The target is the bacterial iron donor protein CyaY: MDDAEFDHVARDELRNLEDAFEGIDPDEVEVSTSDGVLRLDLRDGTRIVINSHRAARQIWMAAVASAWHFDPAGEGVWRAPKTGEELRPTLQRLLQERIGLALSL

The starting binder is a nanobody, numbered sequentially along its chain: EVQLVESGGGLVQAGESLRLSCAASGSLFDIFLMGWYRQPPGKQREGVAAIVLGRFPNYAESVKGRFAISKANAKNTVYLQMNSLRPEDTAVYYCKVVDEYDEYWGQGTQVTVSS

Co-folded model of the target and the binder:
């Protein structure tokens, strides 16, 4: 996967994630994007940070002190190679666990 | 080989402060997260605070407003300023660094807060 292809698929995923919060009460989740970094500030004080890393060909996510590295796995799937965790289900789980928000991704 | 060396632990009275530091050395690549976990006596290790991308501090709810994480400029060193310490903050504190390829842990430093 070359730089341009990676940038395209990663940017699309970050945009899709950001768009999934359209209509969510900002008091539940405050969404911001700056310099290609998507930040979610949850009502319980948890901050989730998501960005792309071109050299690694990955999307990176952090919550509190936990971190994930997700590889592109085809057809819009992003998977952590060490654990098999996928980006969207992991984010859904974090939202449900931390603030009881059921968001379909 | 990556090494993380924690320092600054010790025994203090409730209400006092400590400053932990963690110096990372070795072949680190692009650093995503530098932070701290702790393991209280008889409990599971839990996340305390982290700096993401060198600019986004994040805290566990139990320490928010009392602890402050910071990174030294031009160094791979992270600090945890721990104010208004309580007996429940007693734990072994571990430094964690996540880079492009892996996560690394220090050997831990004991913090004991007496009443």
């Amino acid at each position: 996967m070359d730089d341009a292809e990676f940038d395209h698929v990663a940017r699309d995923e970050l945009r899709n994630l950001e768009d999934a919060f359209e209509g969510i009460d900002p008091d539940e989740v405050e969404v911001s994007t700056s310099d290609g970094v998507l930040r979610l500030d949850l009502r319980d004080g948890t901050r989730i940070v998501i960005n792309s890393h071109r050299a690694a060909r990955q999307i990176w996510m952090a919550a509190v002190a936990s971190a994930w590295h997700f590889d592109p796995a085809g057809e819009g799937v992003w998977r952590a190679p060490k654990t098999g965790e996928e980006l969207r289900p992991t984010l859904q789980r974090l939202l449900q666990e931390r603030i009881g928000l059921a968001l379909s991704l | 080989e990556v090494q993380l060396v924690e320092s600054g632990g010790g025994l203090v009275q409730a209400g006092e402060s400590l400053r932990l530091s963690c110096a990372a050395s070795g072949s680190l690549f692009d650093i995503f997260l530098m932070g701290w976990y702790r393991q209280p006596p008889g409990k599971q290790r839990e996340g305390v605070a982290a700096i993401v991308l060198g600019r986004f501090p994040n805290y566990a709810e139990s320490v928010k407003g009392r602890f402050a994480i910071s990174k030294a400029n031009a160094k791979n060193t992270v600090y945890l300023q721990m104010n208004s310490l309580r007996p429940e903050d007693t734990a072994v504190y571990y430094c964690k660094v996540v880079d492009e390829y892996d996560e690394y842990w220090g050997q831990g430093t004991q913090v004991t807060v007496s009443s």

All structures and binding changes described here are predictions of a computational model, not experimental observations.

The first variant changes glutamate 100 to proline in the binder's CDR3, and predicted binding is essentially unchanged. Glu100 rests against target His53, Ala56 and Trp60. Of these, proline keeps only Trp60, but its backbone gains a hydrogen bond to target Gln58. The gain may offset the losses. The starting design remains the current lead.

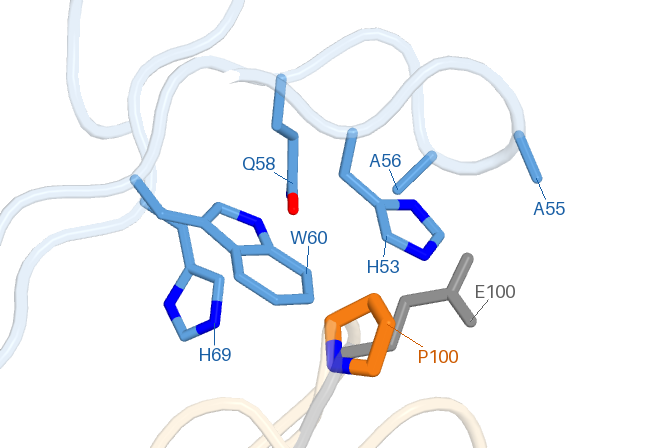
Glutamate 100 (gray) to proline (orange), with target residues in blue, including His53, Ala56, Gln58 and Trp60. Only one of the repeated predictions is pictured each time, with dashes for its possible hydrogen bonds; only those that persist from model to model count as bonds in the text.

Swapping aspartate 30 to leucine in CDR1 is disfavored by the calculation. Asp30 both touches target His53 and forms a hydrogen bond with it. Leucine preserves the touch, but its hydrocarbon side chain cannot form the bond, which probably accounts for the decline.

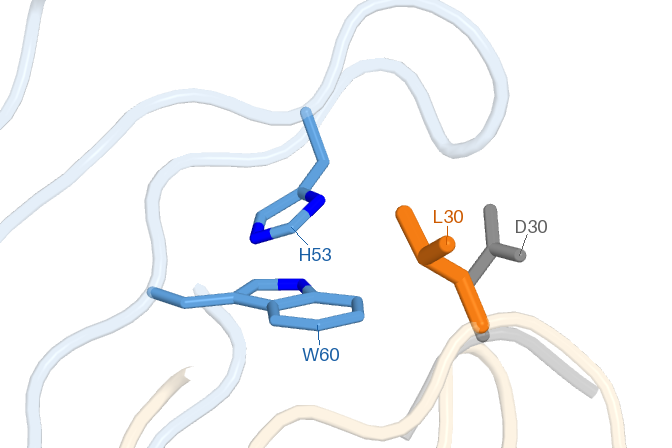
Aspartate 30 to leucine, with target His53 and Trp60.

In CDR2, asparagine 58 to aspartate is predicted to weaken binding greatly. Asn58 hydrogen-bonds to the backbone of target Arg47 and lies against Arg47 and Val64. Aspartate still touches Arg47 but bonds to the Val64 backbone instead. The side chains are similar in shape, so the likely cause is the replacement of a neutral amide, which can donate hydrogen bonds, with a charged carboxylate, which cannot.

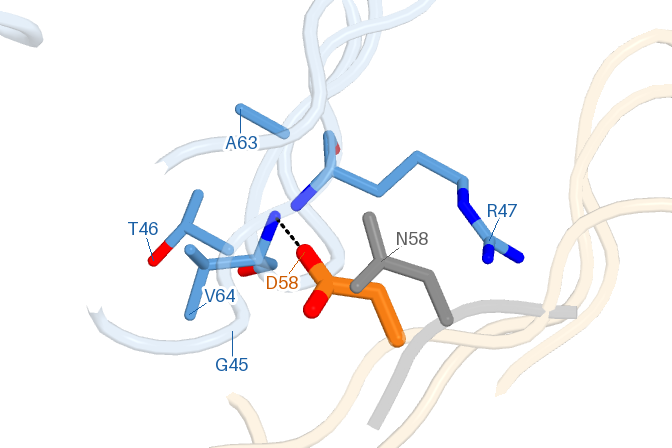
Asparagine 58 to aspartate, with target residues including Arg47 and Val64.

A variant changing leucine 33 to threonine in CDR1 is far inferior by the score. Leu33 sits against Ala65 in a target loop, whereas threonine only grazes target Ala62 and Ala67. The shorter, more polar side chain seems unable to fill the space that leucine occupies.

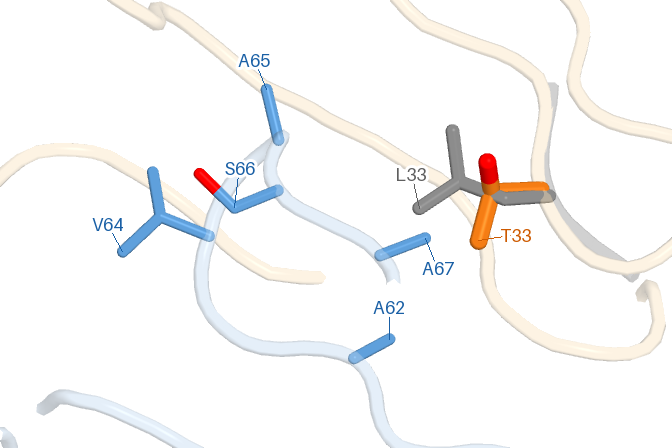
Leucine 33 to threonine, with target residues including Ala62, Ala65 and Ala67.

The calculation strongly disfavors alanine 50 to lysine in CDR2. The methyl group of Ala50 also meets target Ala65, and with lysine the model finds no reliable bound arrangement. There are thus no new contacts to interpret, but a long, charged side chain plausibly does not fit here.

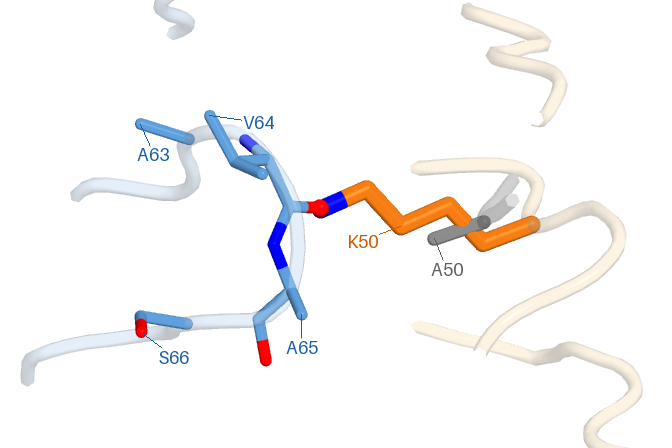
Alanine 50 to lysine, with target Ala63, Val64, Ala65 and Ser66.

Changing aspartate 102 to tyrosine in CDR3 sharply weakens predicted binding. Asp102 forms a salt bridge with target Lys82, while the uncharged tyrosine makes no lasting contact with the target. Aromatic bulk is apparently no substitute for the charge pair.

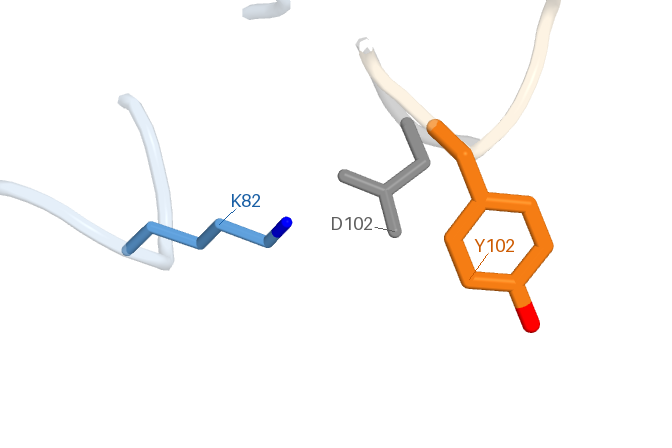
Aspartate 102 to tyrosine, with target Lys82.

Back in CDR1, leucine 33 to histidine is heavily disfavored by the calculation. Where leucine nestles against target Ala65, histidine leaves the model unable to place the binder with confidence. Together with the threonine result, this suggests that the position needs a nonpolar side chain of suitable shape.

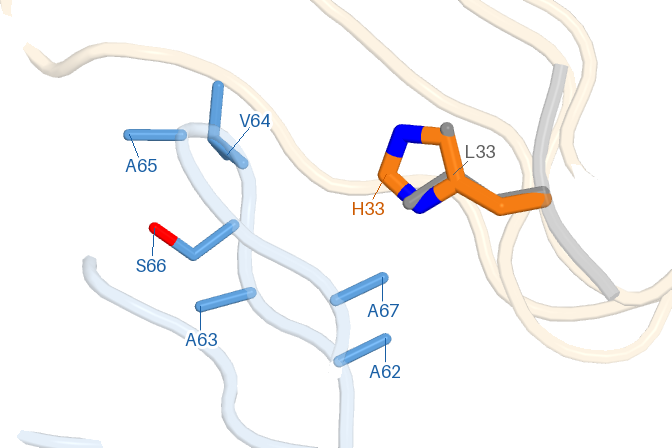
Leucine 33 to histidine, with the target segment from Ala62 to Ala67.

The swap of proline 57 to leucine in CDR2 is predicted to strengthen binding. Either residue hydrogen-bonds through its backbone to target Arg47, so the direct contact does not explain the gain. Elsewhere, binder Asn58 gains a hydrogen bond to the backbone of target Val64 while losing its packing against Arg47, and the backbone of binder Tyr101 bonds to target Lys82. Removing proline's ring may let the loop settle differently. This variant becomes the current lead, and Leu57 is carried forward.

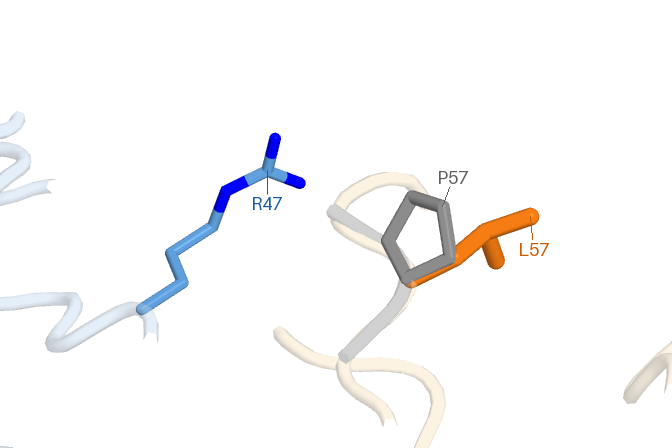
Proline 57 to leucine, with target Arg47.

Against this new lead, valine 52 to aspartate in CDR2 is far inferior by the score. Val52 covers Val49 and Ala62 on the target's strands, and the aspartate variant yields no trustworthy complex. A carboxylate on this nonpolar patch would probably shed water without finding a polar partner in return.

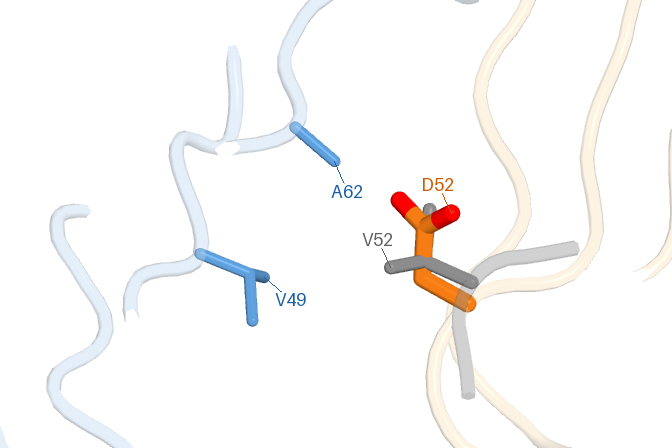
Valine 52 to aspartate, with target Val49 and Ala62.

In CDR3, valine 98 to isoleucine is predicted to weaken binding substantially. Val98 fits against target Ala67, but isoleucine merely brushes Ala67 and His69. Binder Asp99 also loses its backbone hydrogen bond to target His69, and binder Asp30 and Glu100 lose their packing against target His53 and Ala56, respectively. The added carbon may displace the loop from a closely fitted site.

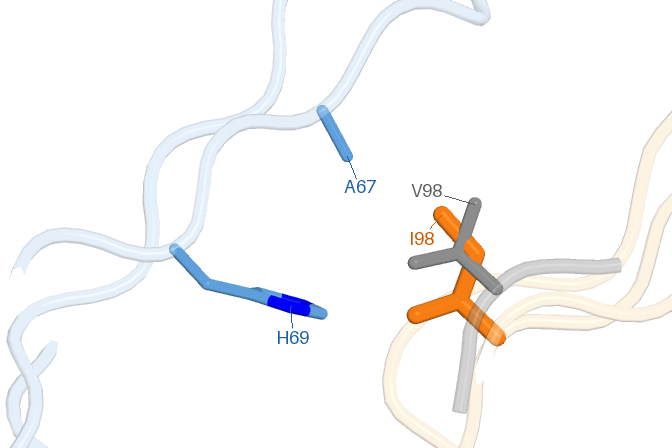
Valine 98 to isoleucine, with target Ala67 and His69.

Asparagine 58 to aspartate, now made beside Leu57 in CDR2, is again strongly disfavored by the calculation. In the current lead, Asn58 hydrogen-bonds to the target backbone at Arg47 and Val64. Aspartate keeps the Val64 bond but loses the packing there, along with the Arg47 bond. The same losses occur in both backgrounds, which supports a specific role for the amide.

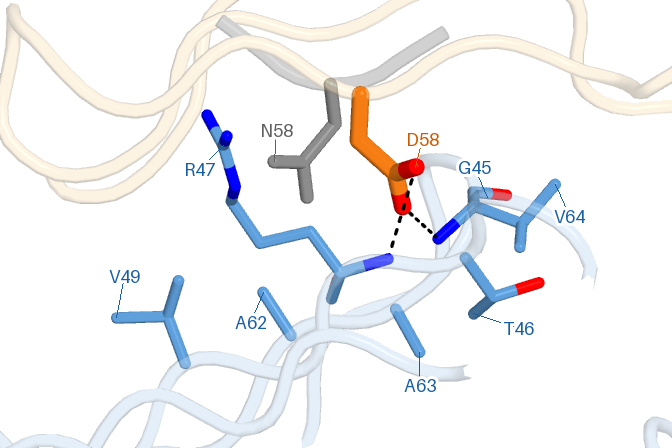
Asparagine 58 to aspartate, with target residues including Arg47, Val49 and Val64.

A variant with aspartate 30 changed to glutamine in CDR1 is inferior by the score. Like leucine, glutamine touches target His53 without hydrogen-bonding to it, and the bond from binder Tyr101 to target Lys82 also disappears. Polarity alone seems insufficient, so aspartate's length or charge may matter.

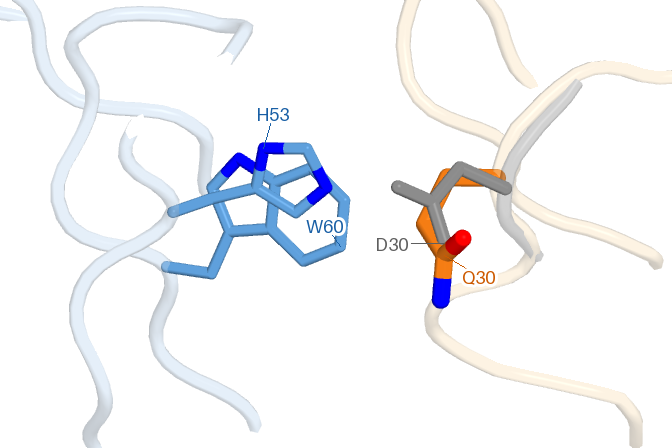
Aspartate 30 to glutamine, with target His53 and Trp60.

The calculation is indifferent to changing tyrosine 101 to leucine in CDR3. The backbone hydrogen bond to target Lys82 gives way to a glancing contact, suggesting that neither this bond nor the aromatic ring contributes much. The current lead keeps Tyr101.

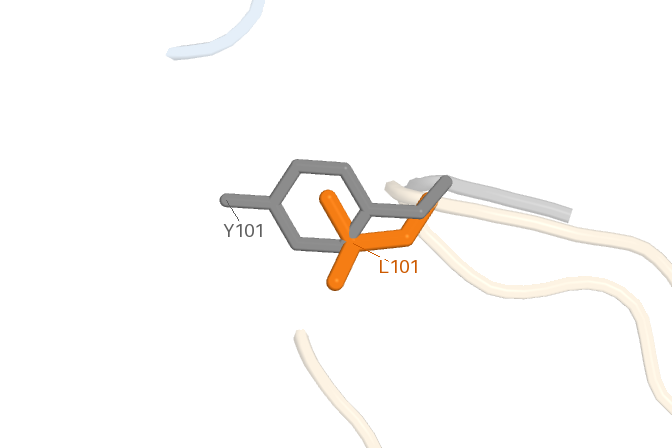
Tyrosine 101 to leucine, with no target residue near enough to be drawn.

Swapping lysine 96 to threonine in CDR3 leaves predicted binding about level. Lys96 hydrogen-bonds to the backbone of target Ala65, whereas threonine has no persistent target contact, and binder Tyr101 loses its bond to target Lys82. Perhaps the lysine's bond only just repays the cost of drawing its charge out of water. The swap is not kept.

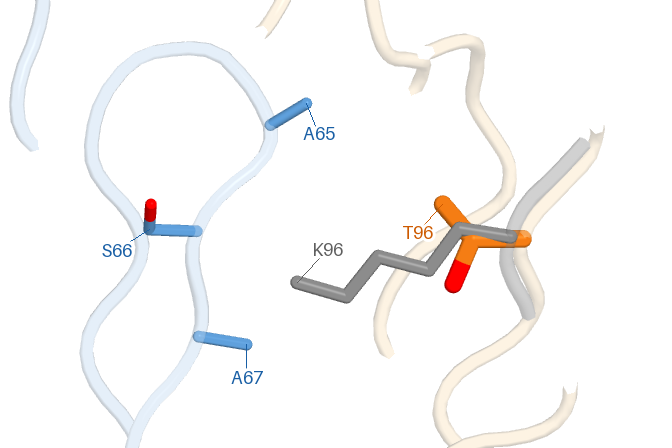
Lysine 96 to threonine, with target Ala65, Ser66 and Ala67.

Leucine 53 to asparagine in CDR2 is disfavored by the calculation. Leu53 lies across target Val37 and Asn51, and asparagine trades this packing for a hydrogen bond to Asn51. Meanwhile, binder Glu100 gains contact with target His53, and binder Tyr101 loses its bond to target Lys82. The new hydrogen bond appears to be worth less than the nonpolar coverage it replaces.

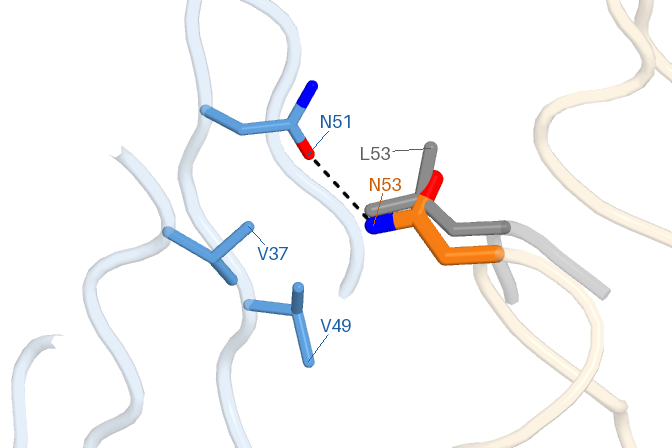
Leucine 53 to asparagine, with target Val37, Val49 and Asn51.

A variant changing glutamate 100 to arginine in CDR3 is superior by the score. Arginine retains the contacts with target Ala56 and Trp60 and also reaches Ala55 in a target helix, resting against it and hydrogen-bonding to its backbone. Binder Tyr101 loses its bond to target Lys82. Since proline earlier removes the negative charge without benefit, arginine's reach and hydrogen-bond donors are the likelier explanation. This variant, carrying Leu57 and Arg100, becomes the current lead.

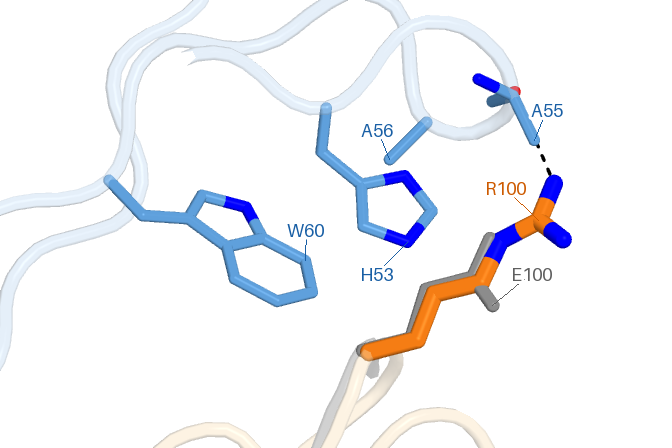
Glutamate 100 to arginine, with target His53, Ala55, Ala56 and Trp60.

Changing asparagine 58 to glutamate in CDR2 is predicted to weaken binding severely. Glutamate touches target Ala63 and Val64 and keeps the bond to the Val64 backbone, but it gives up asparagine's bond and packing with target Arg47. A salt bridge between binder Arg55 and target Asp35 is lost too. A longer acid seems no better able to replace the amide than a short one.

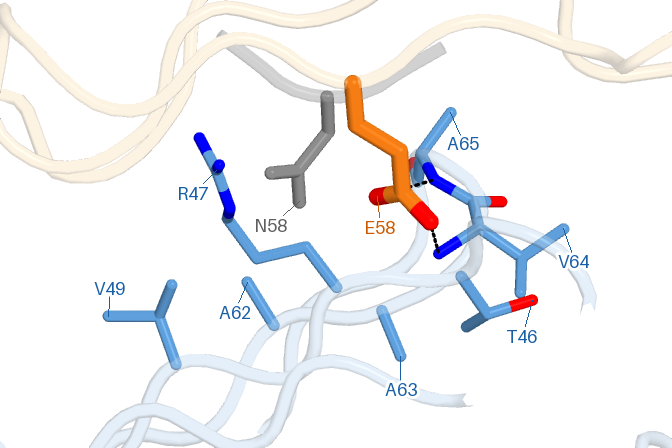
Asparagine 58 to glutamate, with target residues including Arg47, Ala63 and Val64.

The calculation strongly disfavors leucine 53 to proline in CDR2. Leucine covers target Val37 and Asn51, while the proline variant has no dependable predicted placement. Like asparagine, proline probably cannot supply leucine's packing, and its rigid backbone may also distort the loop.

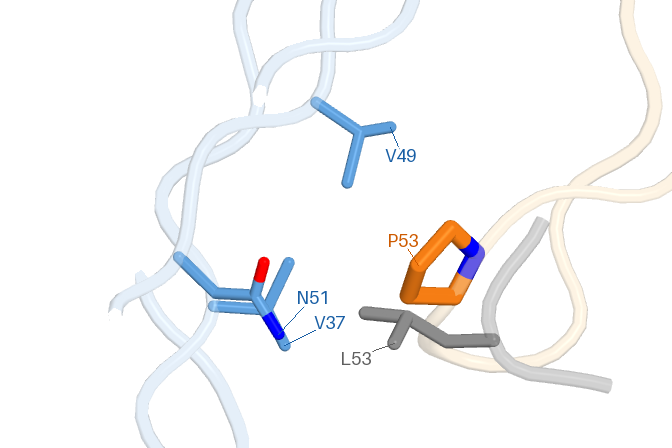
Leucine 53 to proline, with target Val37, Val49 and Asn51.

The best design overall combines proline 57 to leucine with glutamate 100 to arginine. It is far superior to the starting design by the score, and its interface is modelled with confidence.

Its sequence is: EVQLVESGGGLVQAGESLRLSCAASGSLFDIFLMGWYRQPPGKQREGVAAIVLGRFLNYAESVKGRFAISKANAKNTVYLQMNSLRPEDTAVYYCKVVDRYDEYWGQGTQVTVSS

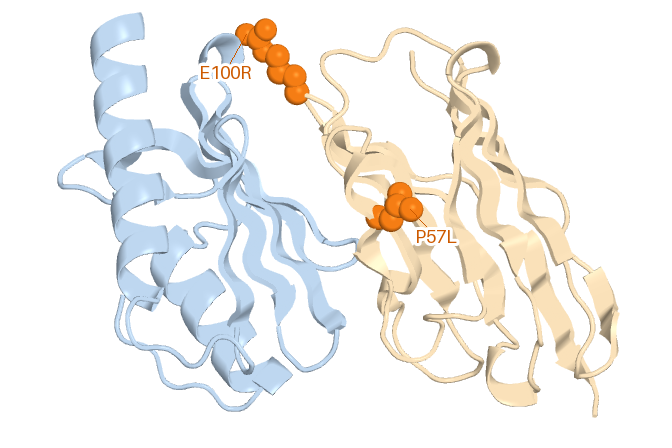
The final complex, with the target in pale blue, the binder in pale orange, and the swapped side chains Leu57 and Arg100 as orange spheres.

Against CyaY, the predictions favor closely fitted nonpolar side chains on the target's strands and adjoining loop. Binder Leu33 and the small Ala50 meet target Ala65, binder Val52 and Leu53 cover target Val49, Ala62 and Val37, and binder Val98 fits against target Ala67. Binder Phe32, Tyr37 and Phe56 also line the interface, although no variant tests them.

Among polar contacts, the predictions favor aspartate at binder position 30 for target His53, asparagine at 58 for the target backbone at Arg47 and Val64, and aspartate at 102 for target Lys82. They prefer arginine at 100, where it reaches the target helix, and leucine over proline at 57. Binder positions 96 and 101 each tolerate the swap tried.

The changes to avoid, by the same predictions, are polar or charged side chains at binder positions 33, 50, 52 and 53, proline at 53, extra bulk at 98, an acid at 58, and loss of the aspartates at 30 and 102.